Minibinder mutants against Aeribacillus RNA 2',3'-cyclic phosphodiesterase

The target was RNA 2',3'-cyclic phosphodiesterase from Aeribacillus.

Target sequence: MQKHYFLALDVPIETAKSITKWISANQDRWHFSRYVHPFDYHVTLVFLGNVDAKRLALLSESLLEPCRKIPSFSLELSEAGIFGKREHPRILWVGVKENELLYQLRNEVYNTCKAFDFSLDERPFRPHITVARKWEGQLSFSLEEKSAPYLLNEHFYVGSVTLFQTNIDQTPKYEAIKQIPLGG

Starting binder: QPPPPFDDDDDDDDDVYYYMKDALQDGDVDSPFALAFYEAYNGLSGEDDRKYVMKVLKRFLKENQ

Nothing here was measured; all structures and outcomes were computed predictions.

The first mutant was F6->H/D26->M/G27->S. The binder's loop residue F6 had rested against target H88, and G27 had grazed target T166 and I168. D26, in helix 1, had formed salt bridges with target R34, R133 and K173 and a hydrogen bond with Y174. Under these changes, predicted affinity went down, and the start remained the working design. The mutant could not be placed reliably. Removing a carboxylate from that basic cluster was a plausible cause, though no change was isolated.

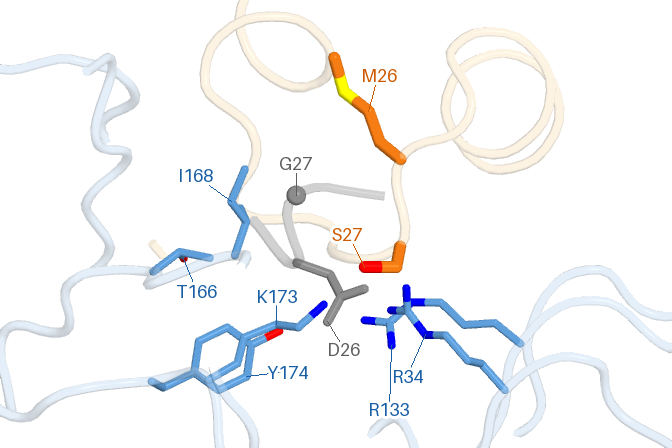
D26->M/G27->S overlaid on the earlier pose near target R34, R133 and K173, with old side chains gray, new ones orange and target residues blue. Throughout, dashed lines are the polar contacts of just the one model drawn; the text goes by what most predictions agree on, which may be fewer bonds.

D15->Y replaced a helix 1 aspartate that lay against target F83 and G84 and hydrogen-bonded to the G84 backbone. Following this change, the modelled complex was about equally stable, and D15 stayed. Tyrosine kept the packing without the hydrogen bond. The binder's N-terminal loop gained some contacts with target H88 and R90 and lost others, so the effects may have cancelled.

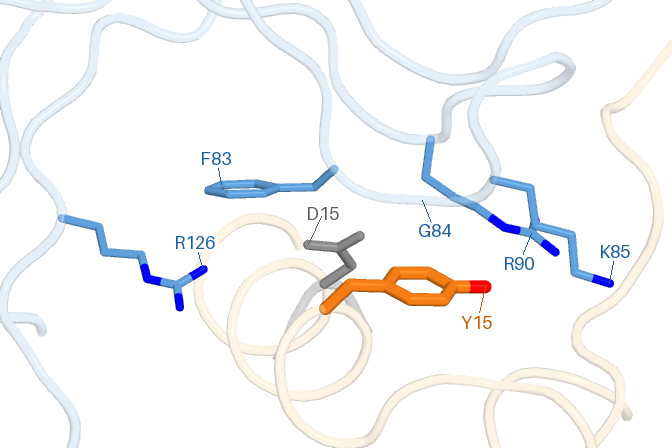
D15->Y beside target F83 and G84.

Y41->D changed a helix 2 tyrosine that leaned on target R123 and hydrogen-bonded to it. This change was expected to weaken the complex and was dropped. No dependable pose emerged. A negative charge near the arginine apparently could not replace the ring's reach and surface.

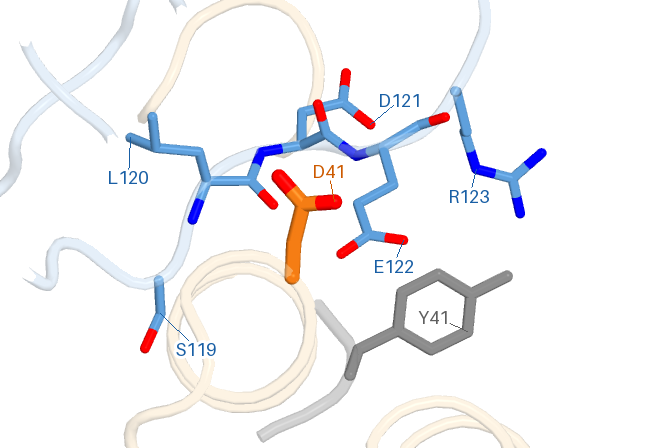
Y41->D overlaid on the earlier pose near target D121 and R123.

P32->F altered a helix 2 proline with no consistent target contact. Against the working design, the predicted binding outcome was a loss, so P32 stayed. The mutant's placement was uncertain, and the contacts offered no explanation.

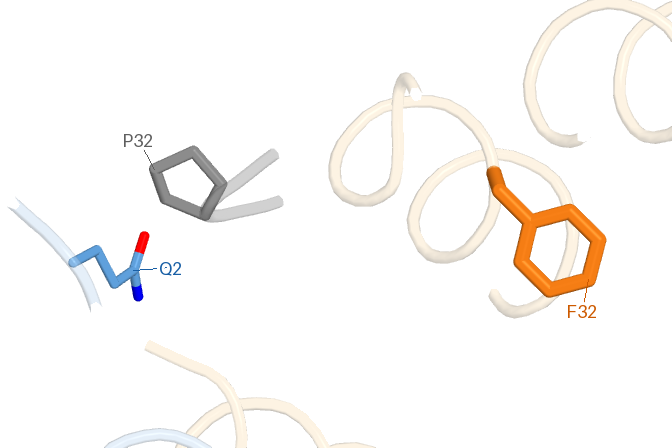
P32->F overlaid on the earlier pose near target Q2.

Y17->W/K21->Q/Q25->E fell within helix 1. Y17 had touched target D121 and R123, and K21 had met target F47 and paired with D121. Q25 had sat against target F6 and F47, with hydrogen bonds to H42, T44 and T166. Under these changes, computed affinity held roughly steady, and none was kept. W17 and E25 preserved the old contacts, with E25 adding packing against target T44, while Q21 lost the salt bridge. Gains and losses may have balanced.

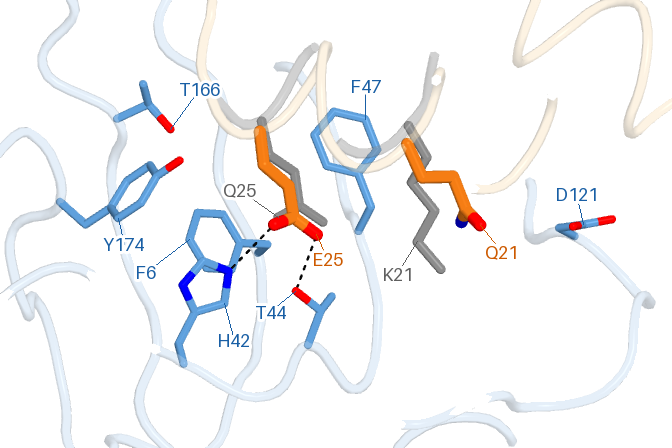
K21->Q/Q25->E among target H42, T44, F47 and D121.

D14->E/Y19->K/L35->V came next. In helix 1, D14 had paired with target R123, and Y19 had lain against target R90 and I91. L35, in helix 2, had touched target F47. Following these changes, the complex was predicted to be less stable, and they were discarded. No reliable pose was found. Lysine beside target R90 may have been repelled, but the other changes could also have contributed.

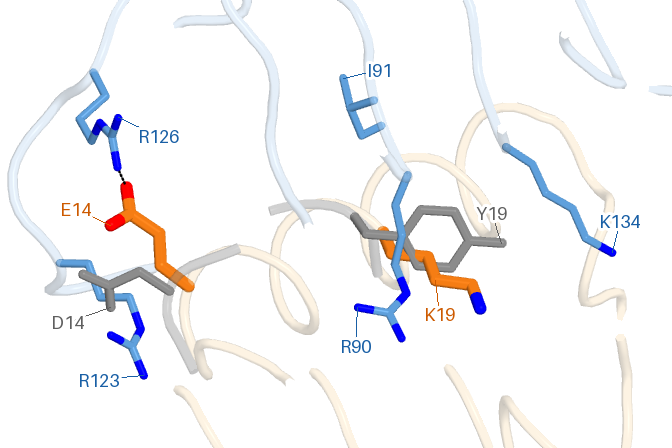
D14->E/Y19->K near target R90, I91 and R123.

D28->E lengthened a binder loop residue that had formed a salt bridge with target R34. This change was expected to strengthen the complex greatly, and it entered the working design. E28 paired instead with target R133 and K134 and rested against K134. The extra methylene probably let the same charge reach better-placed partners.

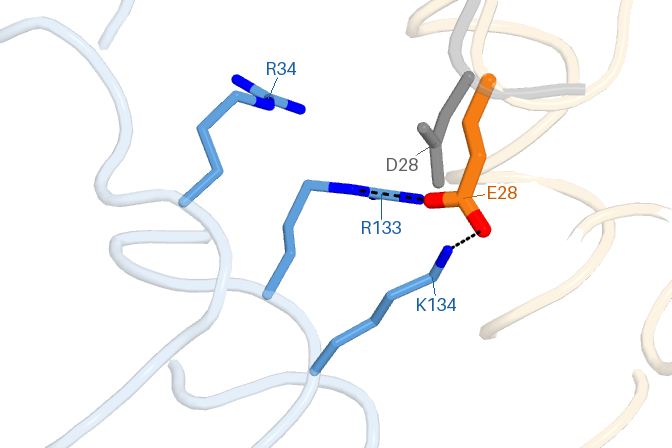
D28->E with target R34, R133 and K134.

The next mutant was D22->S/Q25->E/R50->K. D22, in helix 1, had contacted target I91, T130 and R133. Q25 had still bonded to target H42 and T44, and R50, in helix 3, had sat near the like-charged target R123. Relative to the working design, the predicted outcome was a gain, and all three were carried forward. S22 hydrogen-bonded to target R133, E25 again added packing against target T44, and K50 made no lasting contact. Relief of charge repulsion may have helped, but credit could not be assigned.

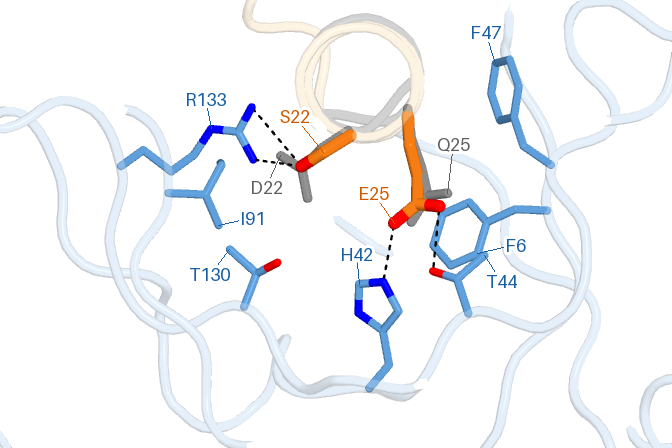
D22->S/Q25->E among target H42, T44, T130 and R133.

D13->E/E28->Y/N42->S followed. D13, in helix 1, had only brushed target R123, while E28 had bridged target R133 and K134. N42, in helix 2, had bonded to the backbone of target S119 and nestled against S119 and L120. Under these changes, predicted affinity fell sharply, and they were dropped. The binder had no trustworthy placement. Losing the E28 carboxylate was a likely contributor, given the earlier result there.

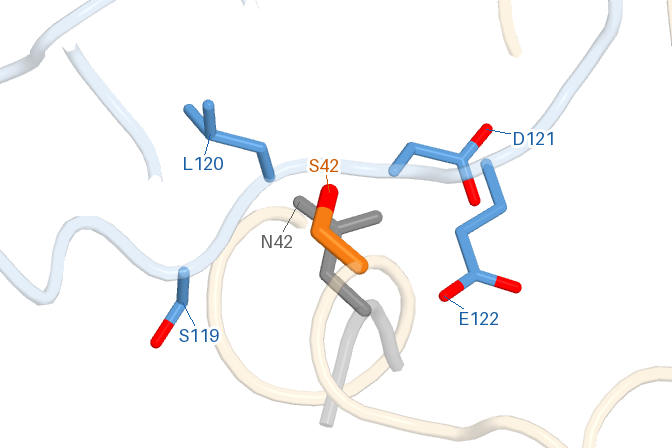
N42->S beside target S119 and L120.

D15->E revisited the aspartate lying against target F83 and G84. Following this change, the modelled complex was about as stable as before, and D15 stayed. E15 kept the bond to the target G84 backbone and gained a salt bridge with R126, but stopped packing against G84. With tyrosine also neutral, the position appeared tolerant.

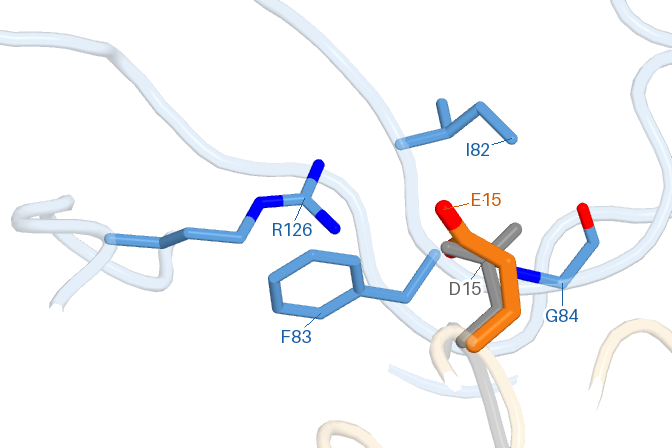
D15->E with target F83, G84 and R126.

F37->V shrank a helix 2 residue that had no regular contact with the target. The change was expected to strengthen the complex and was kept. Valine made no regular contact either, and binder Y18 lost its packing against target R123. The contacts did not explain the gain.

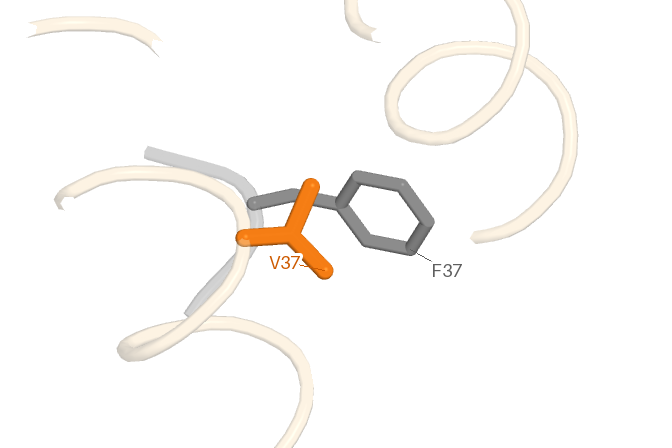
F37->V, with no target residue close enough to be drawn.

Y17->W was then made alone, at the tyrosine that hydrogen-bonded to target D121 and lay against D121 and R123. Compared with the working design, the computed binding outcome was a loss, and Y17 stayed. Tryptophan kept the same contacts. Elsewhere, binder D15 gained a salt bridge with target R126, and binder P4 left target H88. The cause was unclear; in the earlier neutral mutant, companion changes or the different background may have hidden a cost.

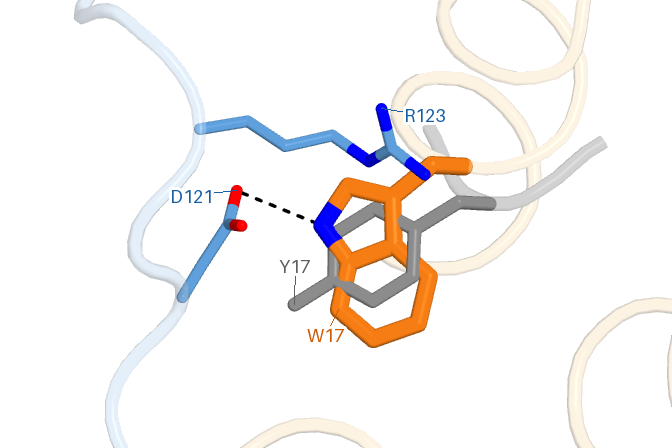
Y17->W beside target D121 and R123.

E28->D/L35->A/Y38->F trimmed three side chains. E28 had paired with target R133 and K134. In helix 2, L35 had covered target F47, G49 and N50, and Y38 had also met F47. Under these changes, predicted affinity dropped steeply, and the mutant was set aside. D28 paired with target R34 and R133, A35 merely grazed target Q2, and F38 still touched target F47. Reversing the earlier gain at position 28 probably hurt, and the lost leucine packing may have added to it.

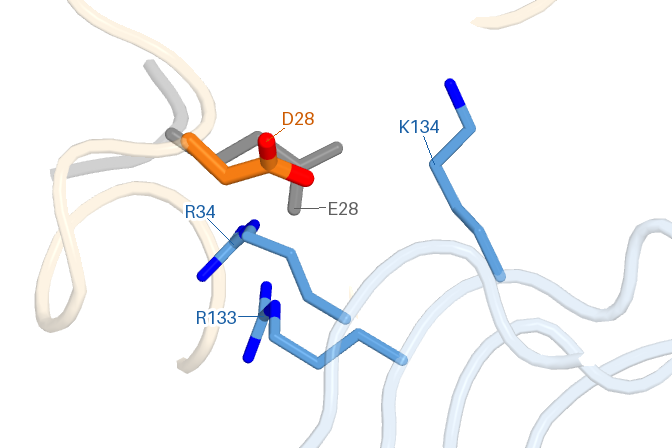
E28->D with target R34, R133 and K134.

P3->V/D30->N/G43->S came next. The loop residues P3 and D30 had touched target E136 and I168 respectively, while G43, in helix 2, had no steady partner. Following these changes, the modelled complex was more stable, and all three joined the working design. V3 settled against target H88, R90 and K134 and made a backbone-to-backbone hydrogen bond with W135. N30 bonded to the target Q2 backbone, and S43 to target S119. Any of these additions could have helped.

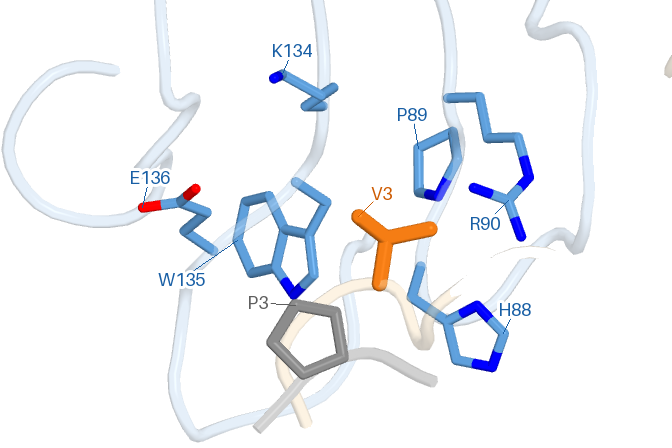
P3->V among target H88, R90, K134 and W135.

Y38->N replaced the helix 2 ring that rested on target F47. This change was expected to weaken the complex greatly and was not kept. Asparagine scarcely reached F47, suggesting that a short polar side chain could not cover this hydrophobic surface.

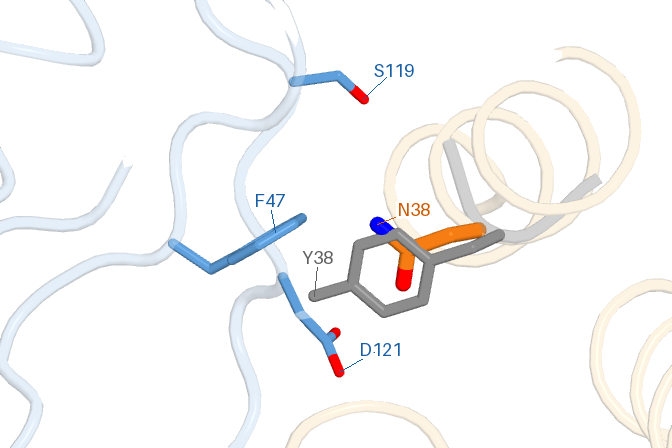
Y38->N near target F47, S119 and D121.

A23->F enlarged a helix 1 residue that had just brushed target R133. Against the working design, the predicted binding outcome was a large loss, and A23 stayed. F23 pressed against target I91, R133 and K134, but binder Q1 and P2 lost contacts with target W135, E136 and Q138. The ring probably crowded out the binder's N-terminus.

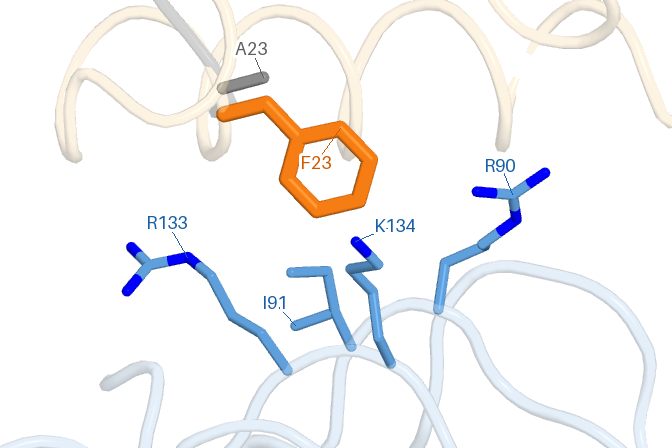
A23->F among target I91, R133 and K134.

The best design overall carried P3->V/D22->S/Q25->E/D28->E/D30->N/F37->V/G43->S/R50->K. It was predicted to bind far better than the start, with a confidently modelled interface.

Final binder: QPVPPFDDDDDDDDDVYYYMKSALEDGEVNSPFALAVYEAYNSLSGEDDKKYVMKVLKRFLKENQ

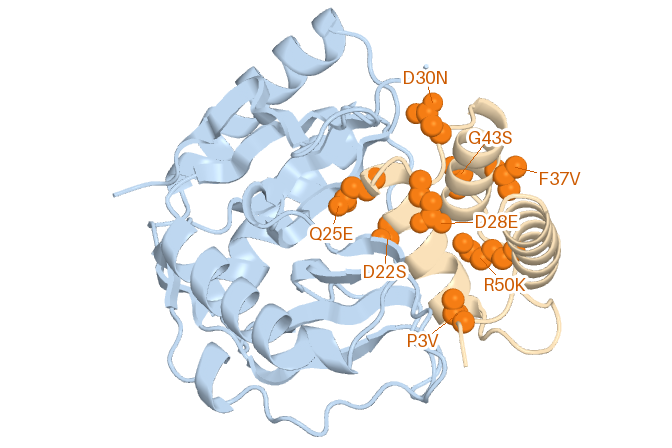
The final complex, with the target pale blue, the binder pale orange and side chains that differ from the start as orange spheres.

Overall, the predictions favored acidic binder residues facing target R34, R133, K134 and K173. Glutamate at 28 had the clearest support, while aspartate at 26 was only changed in combination. They also favored hydrophobic cover for target F47, from an aromatic ring at binder position 38 and probably leucine at 35, and tyrosines at 17 and 41 beside target R123. Either glutamine or glutamate at 25 supplied hydrogen bonds to target H42 and T44. Valine at 37 was favored on its own, whereas binder S22/E25/K50 and V3/N30/S43 were favored only as groups. The predictions argued against bulk at 23, tryptophan at 17, phenylalanine at 32, shortening the acid at 28, and small polar replacements for the rings at 38 and 41.